# Minibinder variants against ArdR

The target was the antirestriction protein ArdR from Pseudomonas.

Target sequence: MGWRSRVSNLDRLLPPGPIRTGNSGMTNLCAALRATANKWRKINQDHRGGIVLIWQGAVYGWKDALRDASHERPGVFAVDETGHIFIASGGDEYNGAKGWVAADLDKQ

Starting binder: QSATERRLVRLREQLRRLARLLAGRYAPIARFKARRLSKRIRRRLANAGRPAPPEQEDDDRDLLEDAENFIATALAAQ

Folding the sequences together gives this model.
Amino acid sequence: MGWRSRVSNLDRLLPPGPIRTGNSGMTNLCAALRATANKWRKINQDHRGGIVLIWQGAVYGWKDALRDASHERPGVFAVDETGHIFIASGGDEYNGAKGWVAADLDKQ
Amino acid sequence: QSATERRLVRLREQLRRLARLLAGRYAPIARFKARRLSKRIRRRLANAGRPAPPEQEDDDRDLLEDAENFIATALAAQ
């Protein structure tokens, strides 16, 4: 009944702001990722299809298909031309990720 | 040496220079990508002069494009 019902120790460890907003934070993240990818595609119209690679809100690359997760660092996002979002999951920073996993629950 | 192999040699040198200049909050992803690309290039160049496997043309295109897109993006962020 003590600290567990208050969740106060967990609140002290969590950063304030958007990360704590749950569903609103995830919706905002997906919208931001799609906007970032769309902006990049408007400038780079010779790169149709494929995936735009994003880390911490910045595009760092593009690939012609959703493949080769081990070429990417775990935690990067890939946004395809239809707005589906994937995250490079598993593995480590030395060997790259194990696979691409859907990260956009709003498009399920 | 083929034209592709000459381009890959130049890209590897650009990646080495870029890795030394990278700083800021994007440095970890840029350093990771530069290292992975450099390793892929080194492996491809080690096979220069050997018979090309069927997938090599597609693999070379992917490697060149991935490296060129990364370098262009990293330079624009400076």

All structures and effects below come from computed predictions of the interface, not from measurements.

## 1. Tyr26→Trp

Tyr26→Trp, in the binder's second helix, was predicted to be very harmful. The tyrosine had only grazed target Ala58, yet with tryptophan the binder could not be placed reliably. The larger ring may not have fitted, but so slight a contact did not explain the loss.

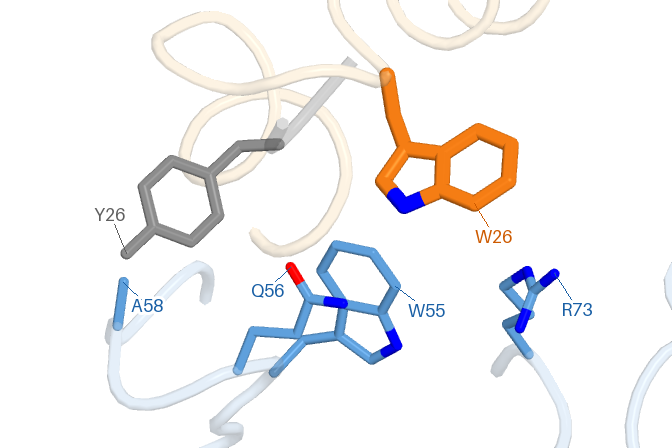
Tyr26→Trp laid onto the earlier pose, with the old side chain gray, the new one orange and target Trp55, Gln56, Ala58 and Arg73 blue. Each close-up shows one of several predicted models, with close polar atoms joined by dashes; some don't hold up in repeat predictions, and the text doesn't count them.

## 2. Phe32→Met/Arg36→Glu

The prediction for Phe32→Met/Arg36→Glu was severely harmful. In helix 2, Phe32 had rested against target Glu72, Arg73 and Glu93, while Arg36 hydrogen-bonded to the target backbone at Ser70 and Tyr94. No dependable pose remained. Losing the flat ring or adding an acid near the target's glutamates could each have been responsible.

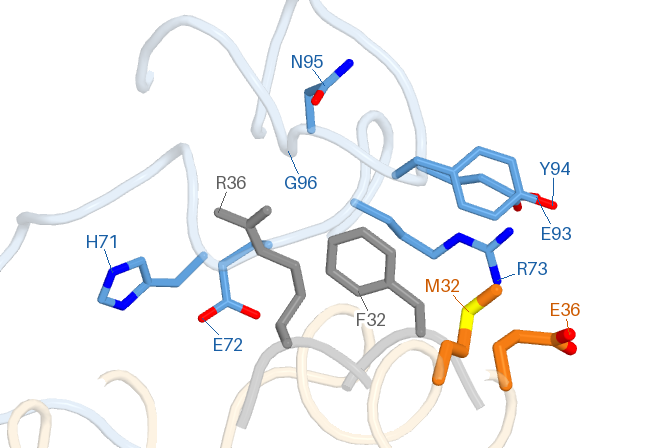
Phe32→Met/Arg36→Glu with target His71 to Arg73 and Glu93 to Gly96.

## 3. Asp66→Arg

Asp66→Arg, in helix 3, was predicted to be harmful. The aspartate had formed a salt bridge with target Lys63, though it also lay near target Glu72. Arginine found no lasting partner, the binder shifted, and its Arg36 lost both hydrogen bonds to the target backbone. A positive charge probably suited the neighborhood of target Lys63 poorly.

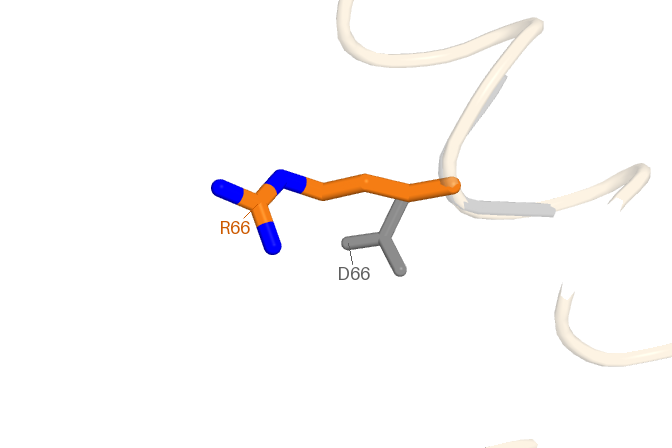
Asp66→Arg, with the old binder laid onto the new pose and no target residue close enough to draw.

## 4. Asp62→Trp

Asp62→Trp was also modelled as harmful relative to the start. This helix 3 aspartate had formed salt bridges with target Lys63 and Arg67, whereas tryptophan only lay against Arg67. The pose moved, bringing binder Lys33 near the like charge of target Lys63. Packing alone apparently did not replace the polar contacts.

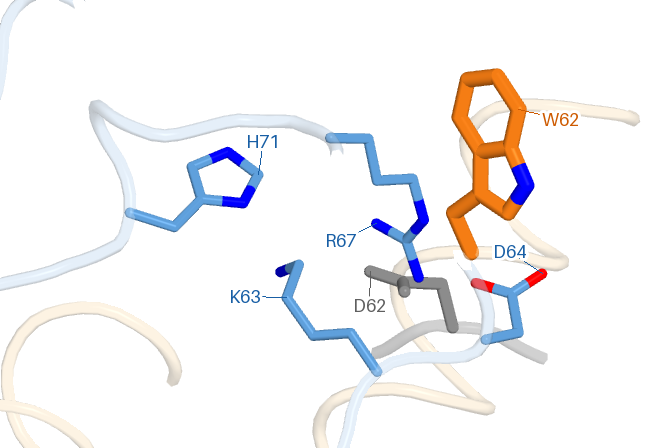
Asp62→Trp with target Lys63, Asp64, Arg67 and His71.

## 5. Arg40→Leu

Arg40→Leu was predicted to be very helpful. The helix 2 arginine had touched and hydrogen-bonded to target His71, but sat close to the positive target Lys63. Leucine made no consistent contact, and the binder resettled with its Arg25 against target Ala58 and its Arg35 against target Tyr94. Relief of charge repulsion was a plausible cause of the gain. The edit was carried forward.

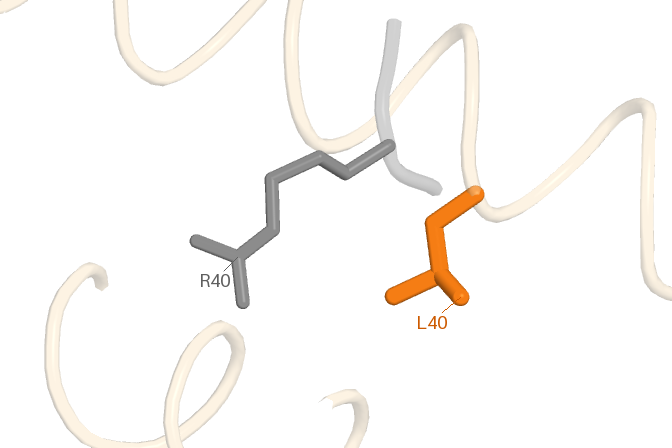
Arg40→Leu, with the old binder laid onto the new pose and no target residue near enough to show.

## 6. Arg25→Lys/Asp62→Arg

Added to that design, Arg25→Lys/Asp62→Arg was computed to be helpful. Lys25 gave up the arginine's contacts with target Trp55, Gln56 and Ala58. Position 62 switched its salt bridge from target Arg67 to target Asp68 and lay along both, despite now sharing a charge with Arg67. In the shifted pose, binder Arg36 regained its bond to the backbone of target Tyr94. Pairing with Asp68 may have driven the gain, though neither edit was tested alone. Both were kept.

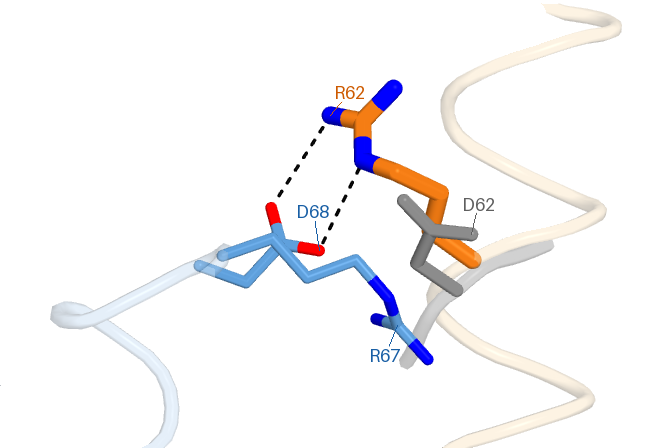
Asp62→Arg beside target Arg67 and Asp68, with the old binder laid onto the new pose.

## 7. Arg62→Glu/Asn69→Ile

Against the best design so far, Arg62→Glu/Asn69→Ile was predicted to be harmful. Glu62 paired with target Arg67 but put a negative charge back beside target Asp68, and binder Asp66 lost its own bridge to Arg67. Ile69 leaned on target Trp62 as the asparagine had. The contacts pointed toward the charge reversal without ruling out the isoleucine.

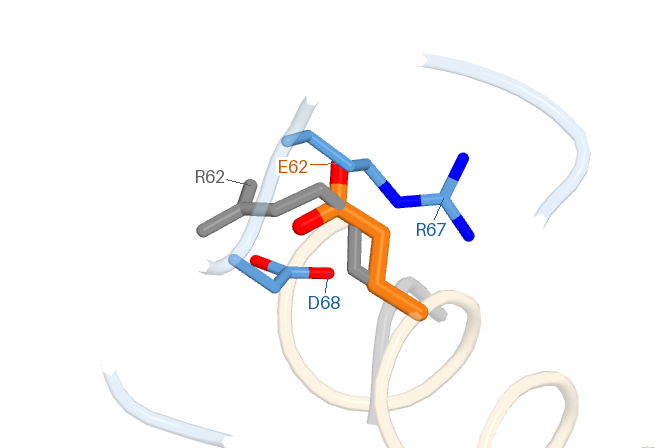
Arg62→Glu with target Arg67 and Asp68.

## 8. Ile29→Thr/Arg36→Gly

Ile29→Thr/Arg36→Gly had a strongly harmful predicted effect. Ile29, in helix 2, had nestled among target Trp55, Tyr60, Arg73 and Val76. Threonine added hydrogen bonds to Trp55 and Arg73 but no longer reached Val76. Gly36 lost all of the arginine's contacts, and the pose moved. Poorer hydrophobic packing and glycine's tendency to loosen a helix could both have contributed.

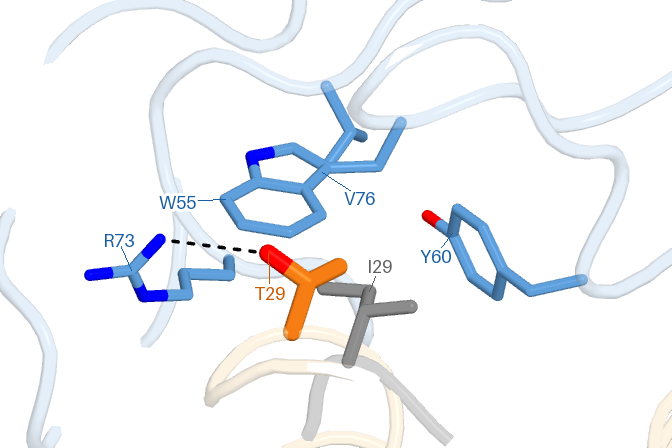
Ile29→Thr among target Trp55, Tyr60, Arg73 and Val76.

## 9. Arg36→Asn/Lys39→Leu

Arg36→Asn/Lys39→Leu was predicted to be harmful. Asn36 hydrogen-bonded to the backbone of target Ser70 and His71, but lacked the arginine's packing and its reach to target Tyr94 and Asn95. Binder position 39 only brushed Tyr94 before and after. A short polar residue at 36 may have been a poor fit, although the pair left the cause open.

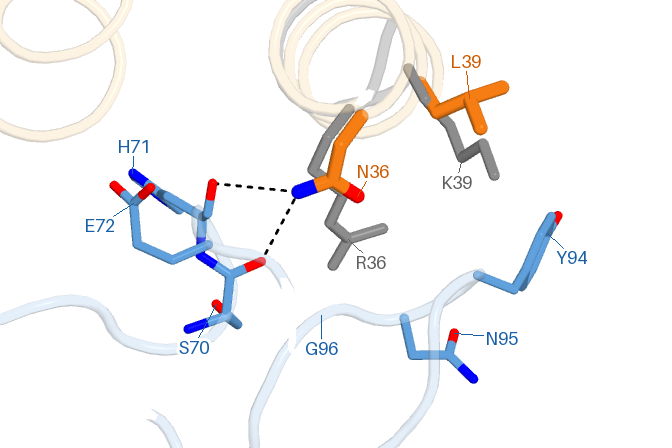
Arg36→Asn/Lys39→Leu with target Ser70 to Glu72 and Tyr94 to Gly96.

## 10. Thr73→Val

Thr73→Val appeared harmless in the prediction, with no real gain, and was not kept. Valine preserved this helix 3 position's contact with target Gly61 and added target Trp40, while binder Asp66 lost its bridge to target Arg67. Threonine and valine are similar in shape, which suggested that the hydroxyl was dispensable.

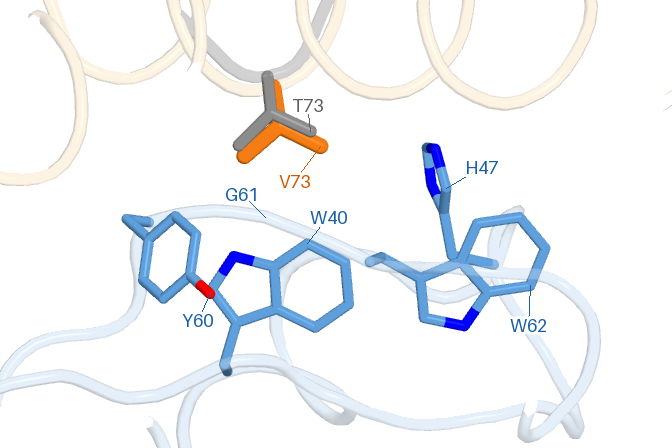
Thr73→Val with target Trp40, His47, Tyr60, Gly61 and Trp62.

## 11. Arg36→Leu

On its own, Arg36→Leu was predicted to be helpful. Leucine surrendered the hydrogen bonds to the backbone of target Ser70, Tyr94 and Asn95 and kept only the packing against target His71. As the binder shifted, its Lys25, Tyr26 and Phe32 met target Ala58, Tyr60 and His71, respectively, although its Leu37 and Leu40 left His71. A compact nonpolar side chain may have let helix 2 sit more comfortably. The edit joined the best design so far.

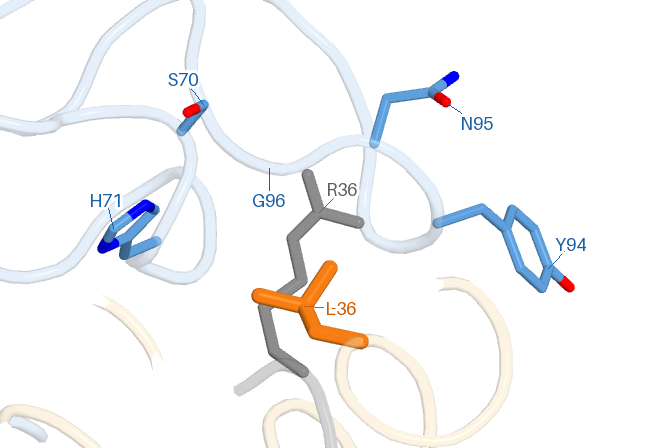
Arg36→Leu with target Ser70, His71, Tyr94, Asn95 and Gly96.

## 12. Lys39→Leu/Thr73→Glu

Lys39→Leu/Thr73→Glu was modelled as very harmful. By now Lys39 hydrogen-bonded to target Asn95 and the backbone of target Tyr94, and Thr73 lay on the target strand from Val59 to Gly61. Neither replacement held a contact, and the binder adopted a different pose. Burying a charge against that strand was probably costly, but the lysine's lost bonds may also have mattered.

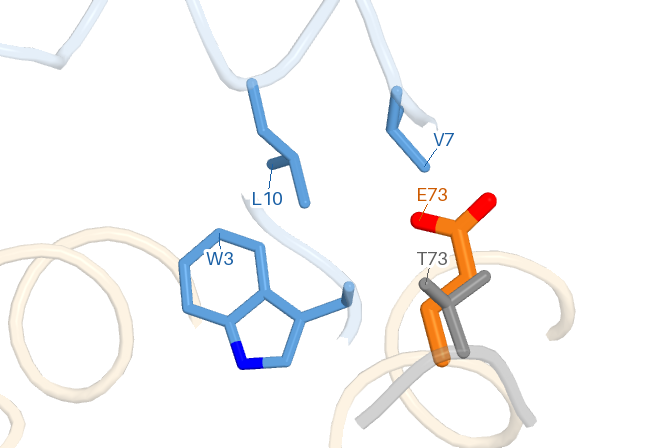
Thr73→Glu with target Trp3, Val7 and Leu10, the old binder laid onto the new pose.

## 13. Asp66→Leu

Asp66→Leu was predicted to be harmless but no better, so aspartate stayed. It had bridged to target Lys63 and Arg67 and hydrogen-bonded to target His71, while lying near the target's acidic Asp68 and Glu72. Leucine simply packed against Lys63 and His71. Attraction and repulsion may have roughly cancelled here, making a neutral residue acceptable where the long, positive arginine had not been.

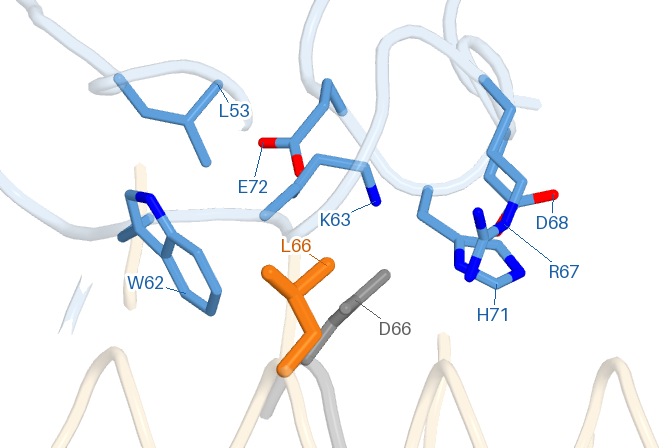
Asp66→Leu with target residues including Lys63, Arg67, Asp68, His71 and Glu72.

## 14. Asp59→Ile/Arg62→Trp

A large harmful effect was predicted for Asp59→Ile/Arg62→Trp. In helix 3, Asp59 had hydrogen-bonded to target His71 and Arg62 had paired with target Asp68. Without them, no trustworthy pose emerged. The result agreed with the earlier tryptophan at binder position 62, though the isoleucine's share was unknown.

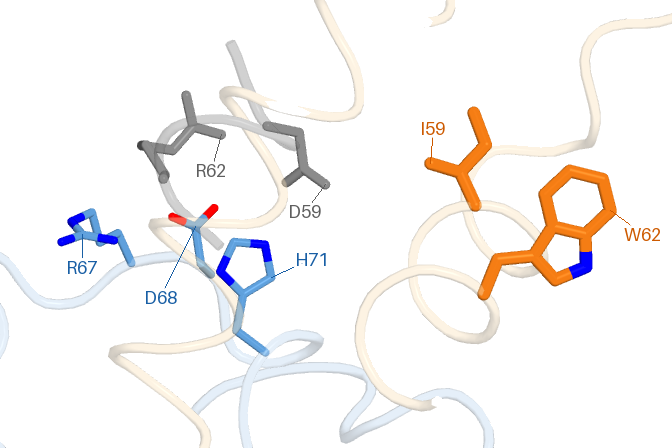
Asp59→Ile/Arg62→Trp laid onto the earlier pose, with target Arg67, Asp68 and His71.

## 15. Leu36→Lys/Asn69→Met

Leu36→Lys/Asn69→Met came out as harmful in the prediction. Lys36 stayed against target His71 and added a bond to the backbone of target Ser70. Met69 traded a hydrogen bond to the backbone of target Trp62 for wider packing that took in target Trp40, His47 and Gly61. The accompanying shift may have outweighed these additions: binder Lys33 and Arg35 lost their bonds to the target backbone, and Lys33 approached target Lys63.

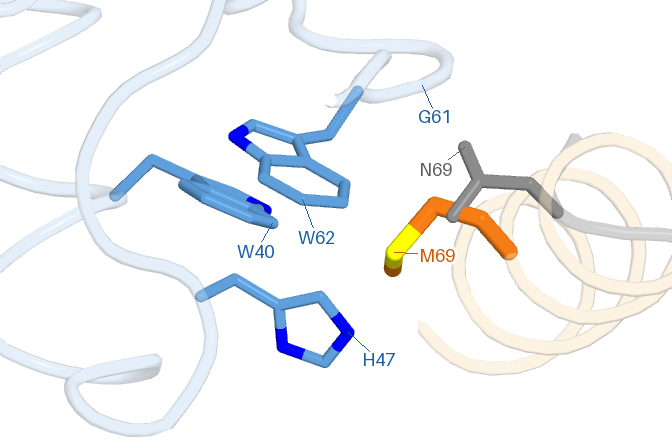
Asn69→Met with target Trp40, His47, Gly61 and Trp62.

## 16. Leu63→Tyr

Leu63→Tyr was computed to be harmless, making little difference, and was not adopted. Both side chains reached from helix 3 to rest on target His71, so the aromatic ring seemed to offer nothing beyond what leucine supplied.

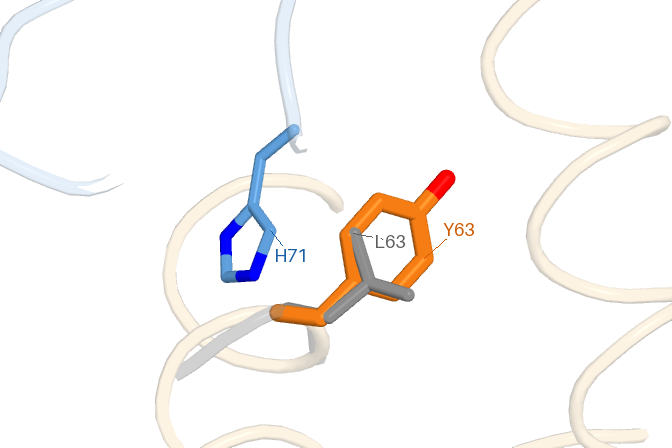
Leu63→Tyr beside target His71.

## 17. Arg35→Lys/Arg62→His

Together, Arg35→Lys/Arg62→His were predicted to be neutral, and both arginines were retained. Lys35 formed a salt bridge with target Glu93 in place of a bond to its backbone and packing against target Tyr94. His62 still touched target Arg67 and replaced the salt bridge to target Asp68 with a hydrogen bond. A polar link to Asp68 may therefore have been enough.

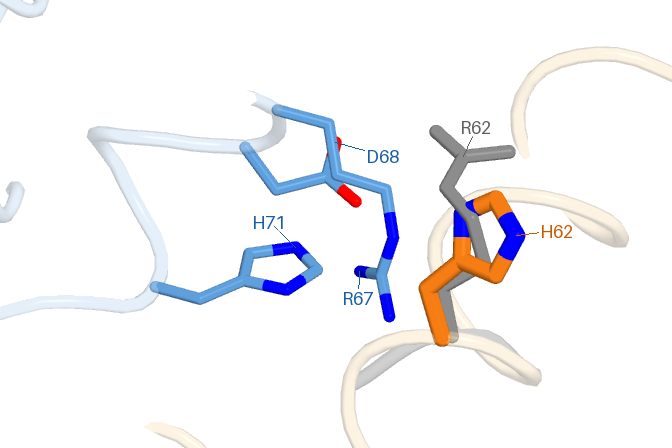
Arg62→His with target Arg67, Asp68 and His71.

## 18. Phe32→Arg/Arg35→Phe

The swap Phe32→Arg/Arg35→Phe was predicted to be highly harmful. Phe32 had spanned two target loops, touching His71, Glu72, Arg73, Glu93 and Gly96. Arg32 kept only Arg73 and Glu93 and brought a like charge to the former. Phe35 lost the bond to the backbone of target Glu93 and scarcely reached target Tyr94, and the pose shifted. Ring and charge evidently could not trade places, though either edit might have dominated.

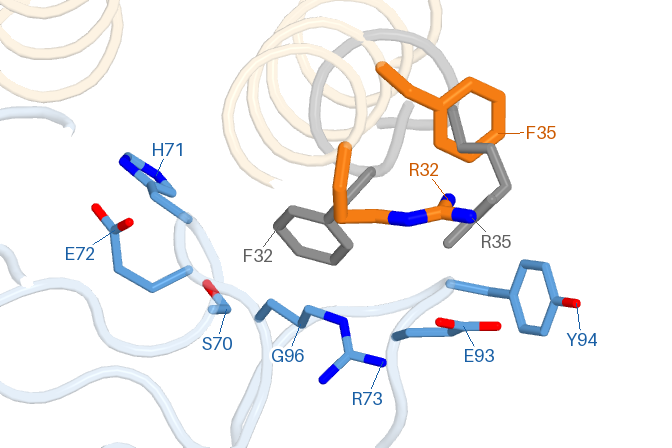
Phe32→Arg/Arg35→Phe with target Ser70 to Arg73, Glu93, Tyr94 and Gly96.

## 19. Leu36→Ile

Leu36→Ile was modelled as harmless, with no advantage, and leucine remained. Isoleucine lost the packing against target His71 and only skimmed target Tyr94, while binder Tyr26 gained a bond to the backbone of target Val59. Size and nonpolar character at 36 seemed to matter more than any particular contact.

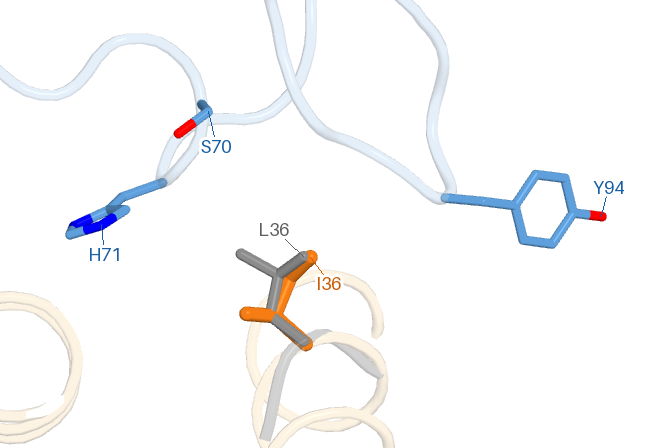
Leu36→Ile with target Ser70, His71 and Tyr94.

## The final design and what the predictions favored

The best design overall was variant 11, which carried Arg25→Lys/Arg36→Leu/Arg40→Leu/Asp62→Arg. Its interface was predicted with confidence and ranked far above that of the start.

Final binder: QSATERRLVRLREQLRRLARLLAGKYAPIARFKARLLSKLIRRRLANAGRPAPPEQEDDDRRLLEDAENFIATALAAQ

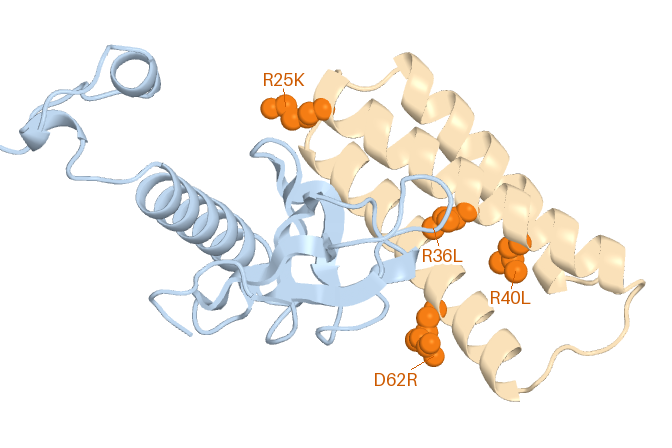
The final complex, with the target pale blue, the binder pale orange and the side chains that differ from the start as orange spheres.

On binder helix 2, the predictions favored a nonpolar face: Tyr26 against target Tyr60, Ile29 among target Trp55, Tyr60 and Arg73, and Phe32 between the target's His71 and Glu93 loops. Binder Lys33, Arg35 and Lys39 added polar links to those loops. Leucine was preferred to arginine at 40 and at 36, even at the cost of hydrogen bonds, and isoleucine served about equally at 36.

On helix 3, the favored designs had arginine or histidine at 62 to engage target Asp68, asparagine at 69, and a small threonine or valine at 73 against the target strand. Position 63 accepted leucine or tyrosine, and position 66 aspartate or leucine.

Single edits argued against tryptophan at binder positions 26 and 62 and arginine at 36, 40 and 66. Less certainly, because the edits came in pairs, the predictions also disfavored replacing binder Ile29 or Phe32, putting glycine or a polar residue at 36, and placing an acid at 62 or 73.